Designing a minibinder against a Halobiforma GCN5 N-acetyltransferase

The chemical problem at this site is that greasy and charged groups lie side by side. Valines, isoleucines and aromatic rings offer surface to bury, but among them sit histidines, arginines and many acidic side chains. A binder has to cover the nonpolar patches without stranding a polar group that was content in water.

The target is the N-acetyltransferase GCN5 from Halobiforma, or possibly one domain of it: MVSIRPATPADTDAMVRIQTDALRRRAAESYADAQLAALLPDGDVPDQEFESTATNPVVAEIDGEIVGWGSLHLENDHSRGDAADDPQPVRAVLAATFVDPDHAERGVGTALVERLLSVARDAGCETVVVHASRNAVGFYEAVGFERIERIDVSGPDHEDLELPGVVMRTVLSSSRT

We start from this 63-residue minibinder: SKYGERTLKLRIKSKGKKYDVDAVMKNGDLYFTVRDENGKEVKDEISELLRYVVYFFIYLLYQ

Computed backbone of the complex, before any changes:
């Protein structure tokens, strides 16, 4: 049984380990994932998830073991000015979803995403967006995301290391009459 | 420290058009600009769409 709870700073070592293992598995499985690994700097640090109220990290546990984590970032658009007179819909980005490869196919990814969508719904978000790798498009469609636009990414000095991806979106609705 | 200022430069391709993105993460706040192939800053709907891409990659690369 997969349980989801808010992450705390004490979870950092497990989160780093899971992110590293998940990225390493992806890089071994495809050229596109090797390109991702080449663009990443050394080190990966979920610590910034604990430095802002706009971030909402969660961990997934099976039998007390942390087996995955993810994060939803609420966009706090201060550039839009005074929201008190003209309330603006809150947008959210599904910024991370990492599953321990040794616990693949056990519903961990689905449980993480469903909890993070619940967080977005409770915050009053109208939409949630993710930039999905090609390998993940089917997963996000199964949990309710639709494809919006293909957006390929590379570094300015690494045009031959292009990472294909798809911006996907789900529309949240709390009620309609 | 690894958690100070972080910069990220990306090239984005969408619908046959190319954009250059410069992003800076300072104290957990993200600042970025999008420029077309002529170096002109873009602040329209494509900039809003690319925000999701920037958040995804700066989050993965932030230390």
């Amino acid at each position: 049984m997969v349980s989801i709870r808010p992450a705390t700073p004490a979870d950092t070592d497990a989160m780093v380990r899971i992110q590293t293992d998940a990225l390493r598995r992806r890089a071994a499985e495809s050229y596109a994932d090797a390109q991702l690994a080449a663009l990443l700097p050394d080190g990966d640090v979920p610590d910034q998830e604990f430095e802002s109220t706009a971030t909402n990290p969660v961990v997934a546990e099976i039998d007390g073991e942390i087996v995955g984590w993810g994060s939803l970032h609420l966009e706090n658009d201060h550039s839009r000015g005074d929201a008190a007179d003209d309330p603006q819909p809150v947008r959210a980005v599904l910024a991370a979803t990492f599953v321990d490869p040794d616990h693949a196919e056990r519903g961990v990814g689905t449980a993480l995403v469903e909890r993070l969508l619940s967080v977005a719904r409770d915050a009053g978000c109208e939409t949630v967006v993710v930039h999905a790798s090609r390998n993940a498009v089917g997963f996000y469609e199964a949990v309710g995301f639709e494809r919006i636009e293909r957006i390929d990414v590379s570094g300015p000095d690494h045009e031959d290391l292009e990472l294909p991806g798809v911006v996907m979106r789900t529309v949240l609705s709390s009620s309609r009459t | 420290s690894k958690y100070g200022e972080r910069t990220l430069k990306l090239r984005i391709k969408s619908k046959g058009k190319k954009y250059d993105v410069d992003a800076v993460m300072k104290n957990g706040d993200l600042y970025f600009t999008v420029r077309d192939e002529n170096g002109k800053e873009v602040k329209d709907e494509i900039s809003e769409l690319l925000r999701y891409v920037v958040y995804f990659f700066i989050y993965l690369l932030y230390q």

All the structures and binding effects here are computed predictions, and experiment might contradict them.

At the outset, the binder's first strand makes backbone hydrogen bonds with Asp152 and Ser154 of the target, while its helix lies across the target's Val93, Val129, His131 and Ile151. Every mutation is in the binder, and each mutant is compared with the best design so far, the parent sequence.

Mutant 1. R51Q+Y55V leaves predicted affinity about where it was. In the helix, Arg51 sits near the like charge of the target's Arg91, and glutamine replaces that repulsion with a hydrogen bond. Val55 keeps the tyrosine's contacts with target Glu75 and Val93 and adds His73. However, the binder's Glu48 loses its salt bridge to Arg91, so gains and losses may cancel.

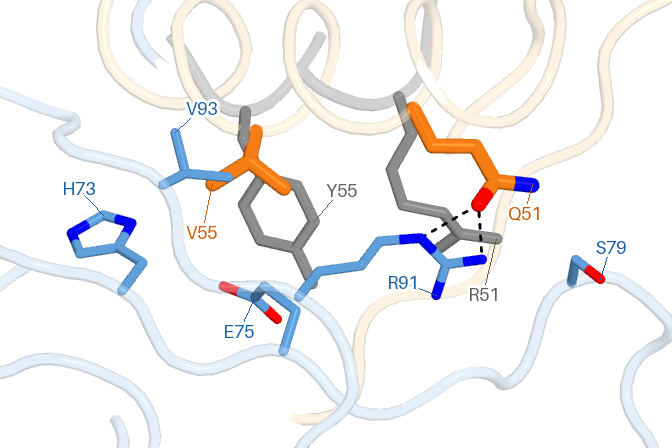
Close-up of R51Q+Y55V near target His73, Glu75, Arg91 and Val93, with old side chains gray, new ones orange and target residues blue. Each close-up shows one of several predicted models, with close polar atoms joined by dashes; the text follows the consensus of the predictions, so the two can differ.

Mutant 2. With L10Y+M25S, computed binding goes down. Leu10, on the first strand, rests against the target's Val153, whereas the larger tyrosine lies over Gly155 and Pro156, and neighboring Ile12 loses target Ile151. Disturbed strand packing is a plausible cause. Position 25 has no lasting target contact either way, though serine could affect the binder's own fold.

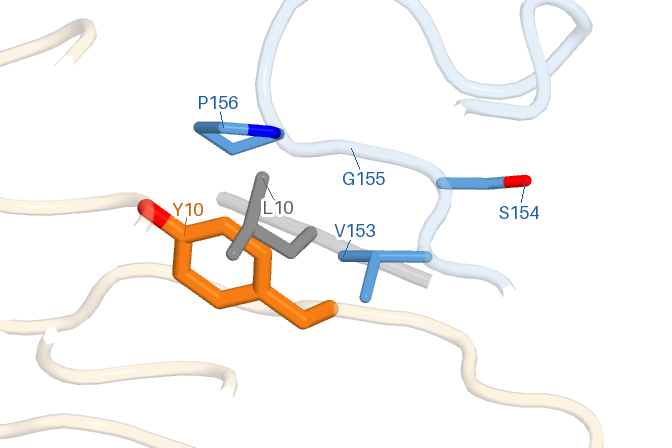
L10Y beside target Val153, Ser154, Gly155 and Pro156.

Mutant 3. F57E+Q63S is a poorer predicted binder. The helix's Phe57 covers the target's His131 and Val153; glutamate keeps only Val153, putting a charge against a nonpolar side chain, which is probably costly. At the chain's end, Ser63 gives up the glutamine's contacts with target Pro41 and Val45 and only grazes Asp42 and Asp44.

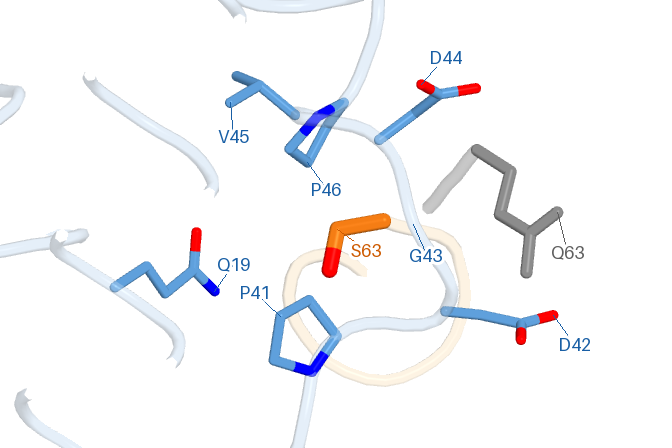
Q63S near the target loop from Pro41 to Pro46.

Mutant 4. E48Y+L61Q ranks lower. Tyr48 exchanges a salt bridge with the target's Arg91 for a hydrogen bond and packing, while polar Gln61, just past the helix, abandons the leucine's contact with target Leu39. The binder's Leu49 also loses target Ile151 and Val167, and its Phe57 loses His131, so looser helix packing may be responsible.

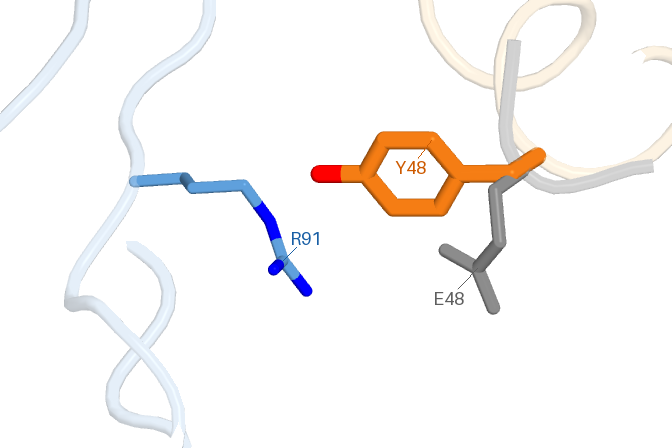
E48Y next to the target's Arg91.

Mutant 5. K9R+Y55S+Y62L is predicted to be harmless, though no help. Arg9 leans on the target's Pro156 as the lysine does, and position 62 skims target Gln48 with either side chain. Ser55 retains target Val93 and hydrogen-bonds to Glu75. Once again, position 55 seems able to do without its ring.

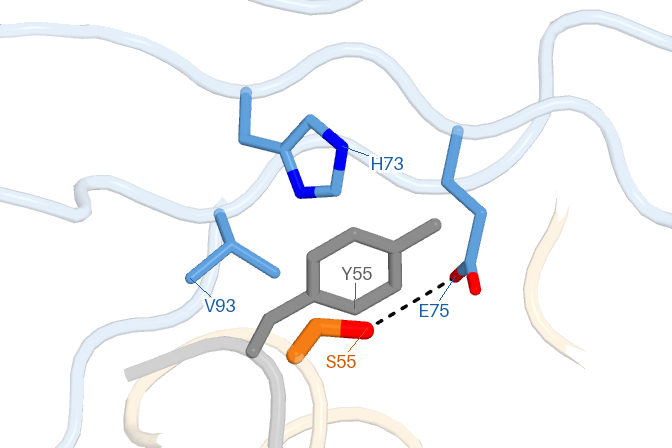
Y55S with target His73, Glu75 and Val93.

Mutant 6. Predicted affinity falls with E48L+R51K+Y52L. All three sit in the helix, facing the target's Arg91. Leu48 touches it but cannot form a salt bridge, and Lys51 still brings a like charge near it, despite pairing with target Glu75. Leu52 keeps target Val93 and Val129 but loses the tyrosine's hydrogen bond and packing with Arg91. Leaving that arginine without polar partners may contribute.

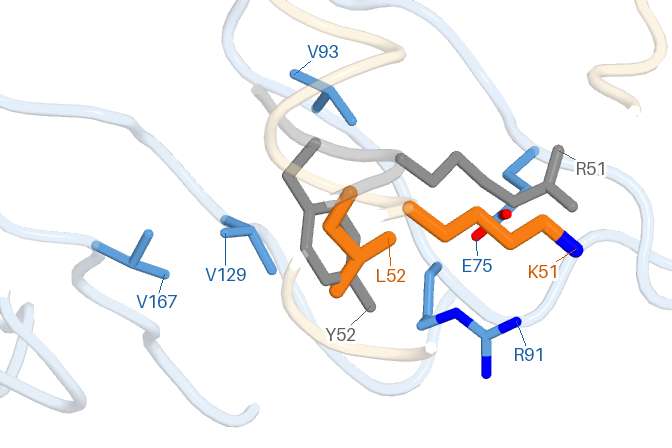
R51K and Y52L among target Glu75, Arg91, Val93, Val129 and Val167.

Mutant 7. R51Y+Y55L+L61V ranks level with the parent sequence. Tyr51 removes the repulsion with the target's Arg91, lies against it and hydrogen-bonds to Glu75. Leu55 holds target Val93 but lets go of Glu75, and Val61 preserves the contact with target Leu39. Relieving the charge clash again brings no net predicted gain.

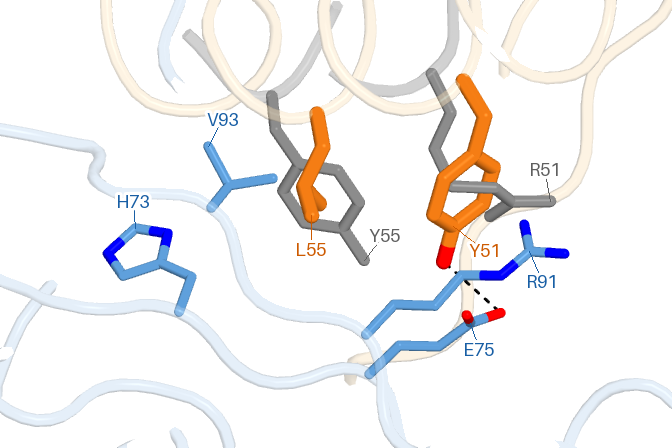
R51Y and Y55L facing target His73, Glu75, Arg91 and Val93.

Mutant 8. Computed binding hardly moves with L60N+L61M. At the end of the helix, Asn60 gives up the leucine's contact with the target's Phe98 and only brushes Leu40 and Pro41. Met61 loses target Leu39, and the binder's Phe56 loses His131. The contacts don't explain why these losses cost so little.

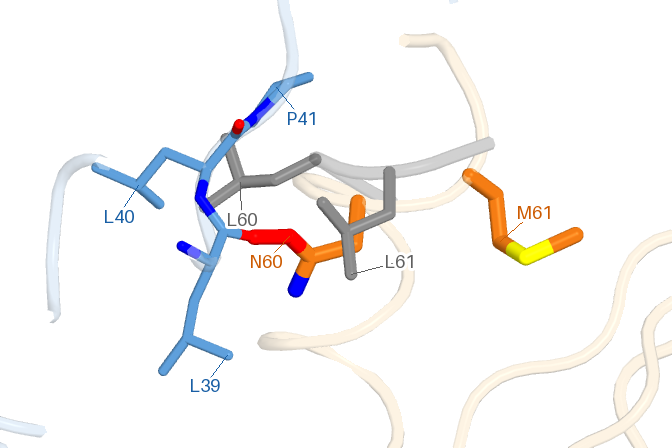
L60N+L61M near target Leu39, Leu40 and Pro41, with the old binder laid onto the new pose.

Mutant 9. Y3R+R11H+E48L is predicted to be harmful. Tyr3, in the opening loop, touches and hydrogen-bonds to the target's Asp47; arginine finds no lasting partner despite its complementary charge. His11 preserves the backbone pairing with target Ser154 and reaches Pro156, but its salt bridge to Glu159 becomes a hydrogen bond. Leu48 loses target Arg91. Any of these lost polar interactions could matter.

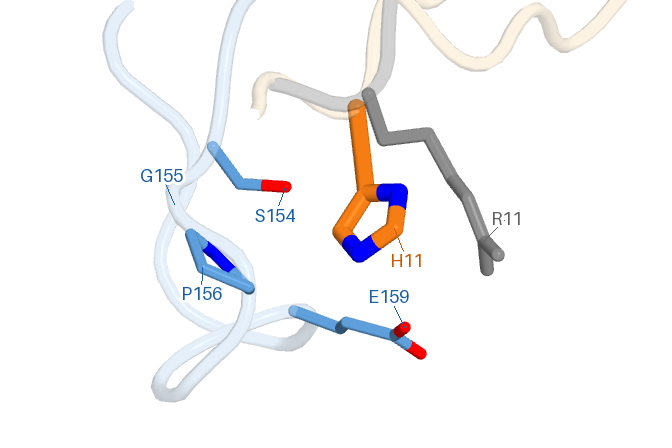
R11H beside target Ser154, Gly155, Pro156 and Glu159.

Mutant 10. For Y3W+K15L+L60P, predicted affinity falls. The binder cannot be placed reliably, so we can reason only from the old contacts. Tryptophan lacks the hydroxyl of Tyr3, which sits by the target's Asp47, and leucine cannot reproduce Lys15's salt bridge to target Glu149. Proline might distort the helix end, where Leu60 meets target Phe98.

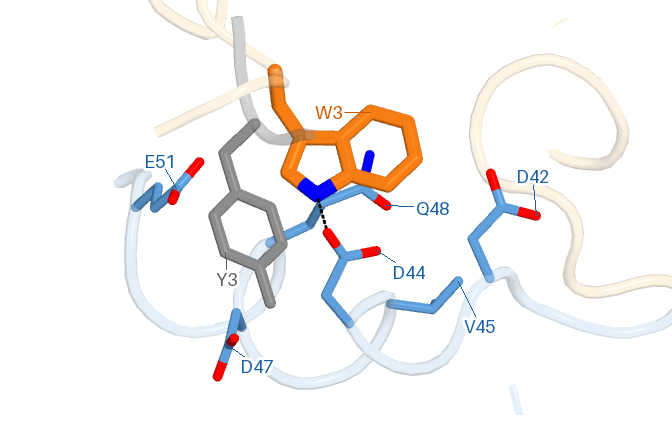
Y3W with target Asp42, Asp44, Val45, Asp47, Gln48 and Glu51.

Mutant 11. Computed binding goes down with E48R+L49M. Arg48 turns an attraction to the target's Arg91 into a repulsion. Next along the helix, Met49 keeps target Glu149 and reaches Ile148, but loses the leucine's contacts with Ile151 and Val167. Either the charge reversal or the shifted packing could be the cause.

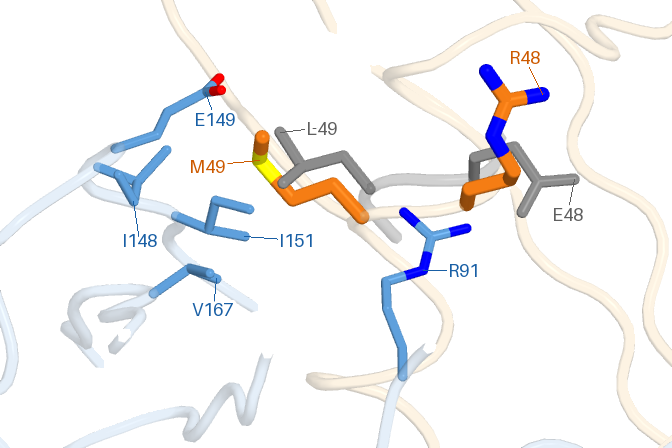
E48R+L49M near target Arg91, Ile148, Glu149, Ile151 and Val167.

Mutant 12. R11H+L50M+Y59R makes little difference to predicted affinity. His11 keeps its backbone bond to the target's Ser154 while losing Glu159, which suggests that this salt bridge is dispensable. In the helix, Met50 has only a glancing contact with target Ile151, where leucine sits snugly. Arg59 trades packing against target Gln48 and His73 for a salt bridge to Glu49, perhaps offsetting the losses.

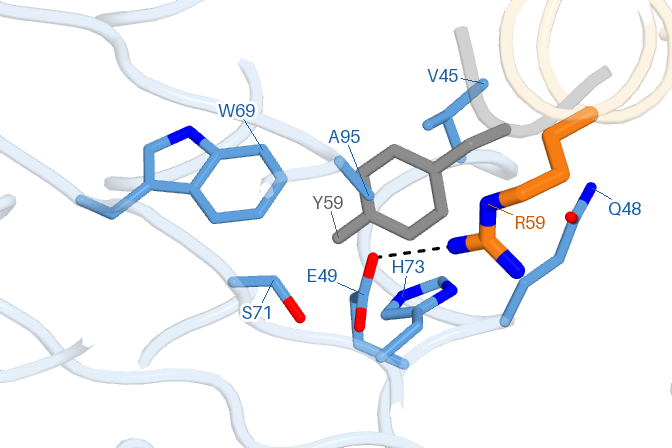
Y59R among target Gln48, Glu49, Trp69 and His73.

Mutant 13. Predicted affinity rises with G4S+K15R+V53P, which becomes the parent sequence. Ser4 lightly touches the target's Gln48 and Glu51, and Arg15 maintains the salt bridge to target Glu149. Pro53 keeps the valine's contacts with target His131 and Ile151 and adds Val153. Proline usually strains a helix, but its compact ring may suit this patch. The binder's Ser14 also gains a hydrogen bond to the backbone of target Arg150, and its Tyr52 reaches Val167. The binder's Glu48 loses its salt bridge, which apparently is not essential.

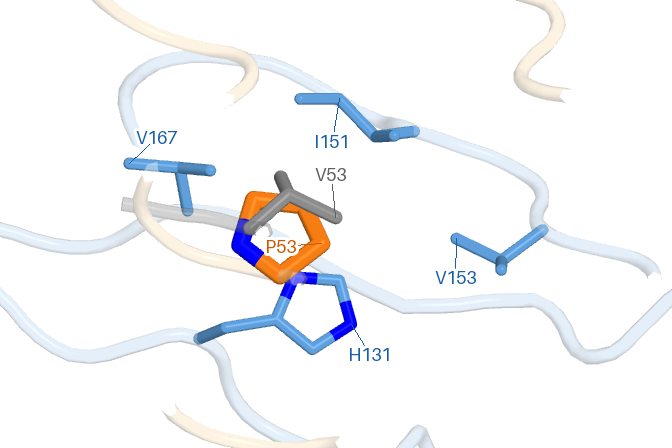
V53P against target His131, Ile151, Val153 and Val167.

Mutant 14. S4P+P53V+Y62N ranks lower than the new parent sequence. Returning to valine at 53 loses the target's Val153, and the binder's Tyr52 slips off Val167. Pro4 gives up the serine's faint contacts, while Asn62 settles against target Pro41. This fits a preference for Pro53, although the accompanying mutations prevent a clean test.

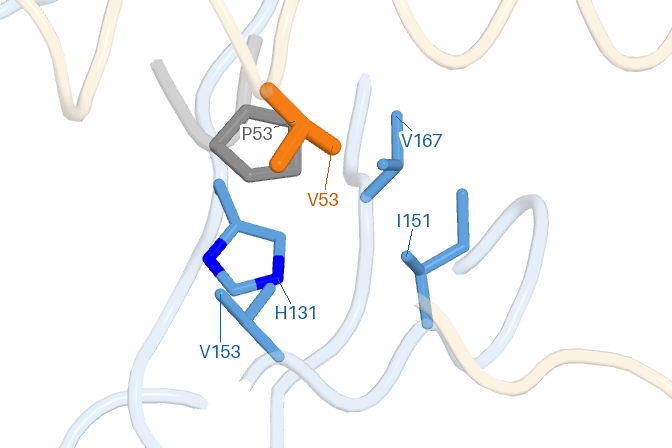
P53V with target His131, Ile151, Val153 and Val167.

Mutant 15. S14I+F56Y is a poorer predicted binder. Ser14, at the end of the first strand, hydrogen-bonds to the target's Glu149 and the backbone of Arg150. Isoleucine lies against Glu149 and Ile151 but has no hydroxyl to offer. In the helix, Tyr56 touches target His131 just as phenylalanine does, so the more evident loss is at position 14.

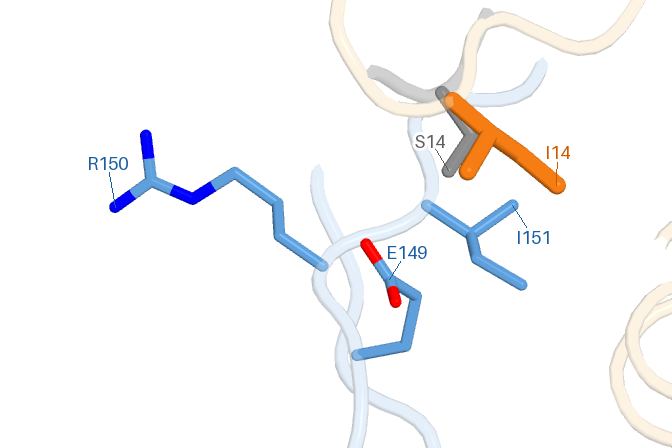
S14I beside target Glu149, Arg150 and Ile151.

Mutant 16. With E48Q+F56Y, computed binding goes up, and both mutations are carried forward. The binder's Glu48 is by now only just in reach of the target's Arg91, and glutamine there makes no persistent contact. Tyr56 keeps target His131, adds Phe98 and hydrogen-bonds to Arg26. A ring with a polar tip suits such mixed surroundings and plausibly helps, though removing the charge at 48 may also contribute.

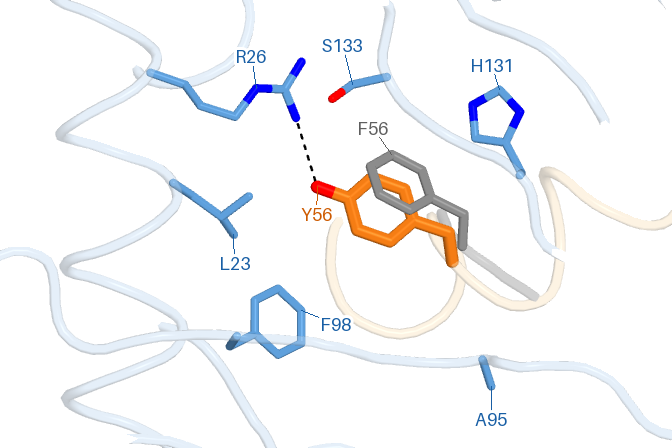
F56Y among target Leu23, Arg26, Phe98 and His131.

Mutant 17. Predicted affinity falls sharply with S14I+K43S. Ile14 again replaces a hydrogen bond to the target's Glu149 with packing against Glu149 and Ile151, and neighboring Arg15 loses its packing against that glutamate. Position 43 stays clear of the target before and after, so the size of the drop is hard to explain from contacts alone.

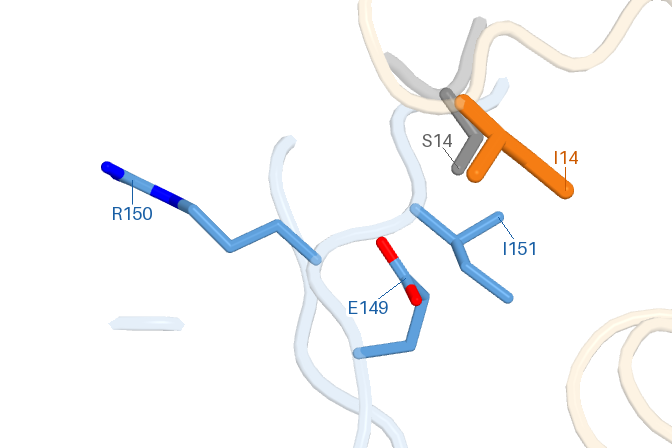
S14I and the target's Glu149, Arg150 and Ile151.

Mutant 18. S14I+T33V ranks lower. Position 33, on the third strand, does not engage the target with either side chain. Ile14 makes the same exchange as before, and the binder's Tyr55 loses its hold on target Glu75. Covering the carboxylate of target Glu149 with a group that cannot hydrogen-bond is a likely penalty.

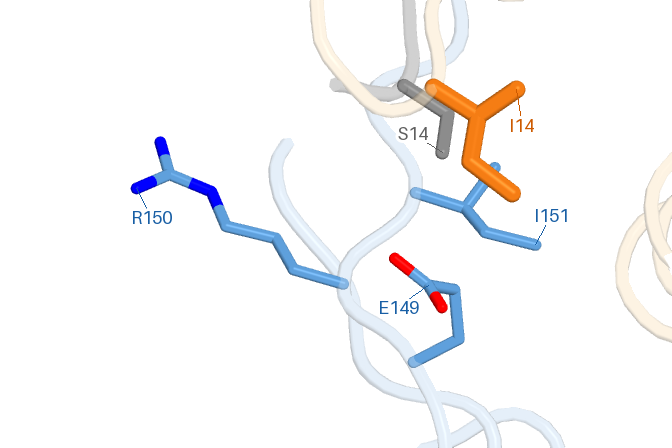
S14I near the target strand bearing Glu149, Arg150 and Ile151.

Mutant 19. S14I+I58M is predicted to be harmful. Neither isoleucine nor methionine at helix position 58 has a stable target contact. Ile14 once more forfeits the hydrogen bond to target Glu149, and the binder's Pro53 loses Val153. S14I is never tested alone, but predicted affinity falls with every companion mutation, which points to the serine's hydroxyl.

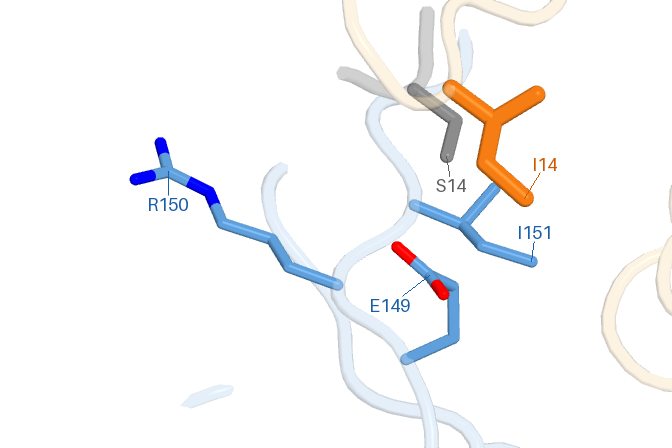
S14I alongside target Glu149, Arg150 and Ile151.

The best design overall is mutant 16, which carries G4S+K15R+E48Q+V53P+F56Y. It is a far better predicted binder than the starting design, and its interface is modelled with confidence: SKYSERTLKLRIKSRGKKYDVDAVMKNGDLYFTVRDENGKEVKDEISQLLRYPVYYFIYLLYQ

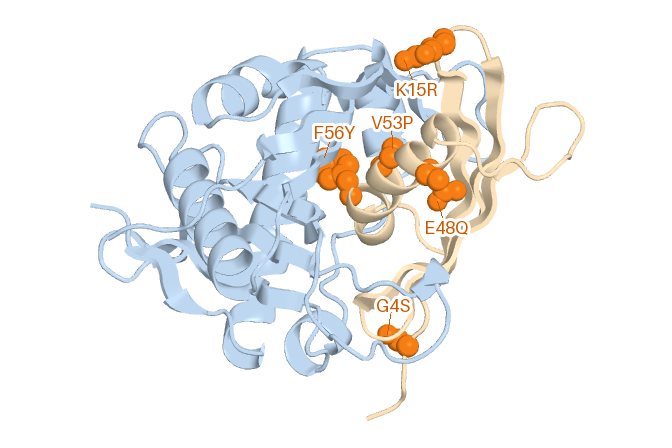
The final complex, with the target pale blue, the binder pale orange and side chains that differ from the start as orange spheres.

So what does this target want? The predictions favor a binder strand paired with the backbone of the target's Asp152 and Ser154, with aliphatic side chains at binder positions 10 and 12 covering target Val153 and Ile151. Beside target Glu149, they favor a small hydrogen-bonding residue at 14, the best-supported preference, and a positive one at 15.

On the binder's helix, they favor leucine at 49, tyrosine at 52 over target Val93, Val129 and Val167, a compact proline at 53, and phenylalanine at 57 against target Val153. At 56 they favor a tyrosine that reaches target Arg26, and at 48 a neutral, polar glutamine. These preferences are inferred from combined mutations. Binder positions 51 and 55 look tolerant.

The predictions argue against isoleucine at binder position 14, a bulky ring at 10, a charge at 57, and a positive or large hydrophobic residue at 48, near target Arg91. Overall, they favor covering the nonpolar patches while leaving hydrogen-bonding partners for the charged groups around them.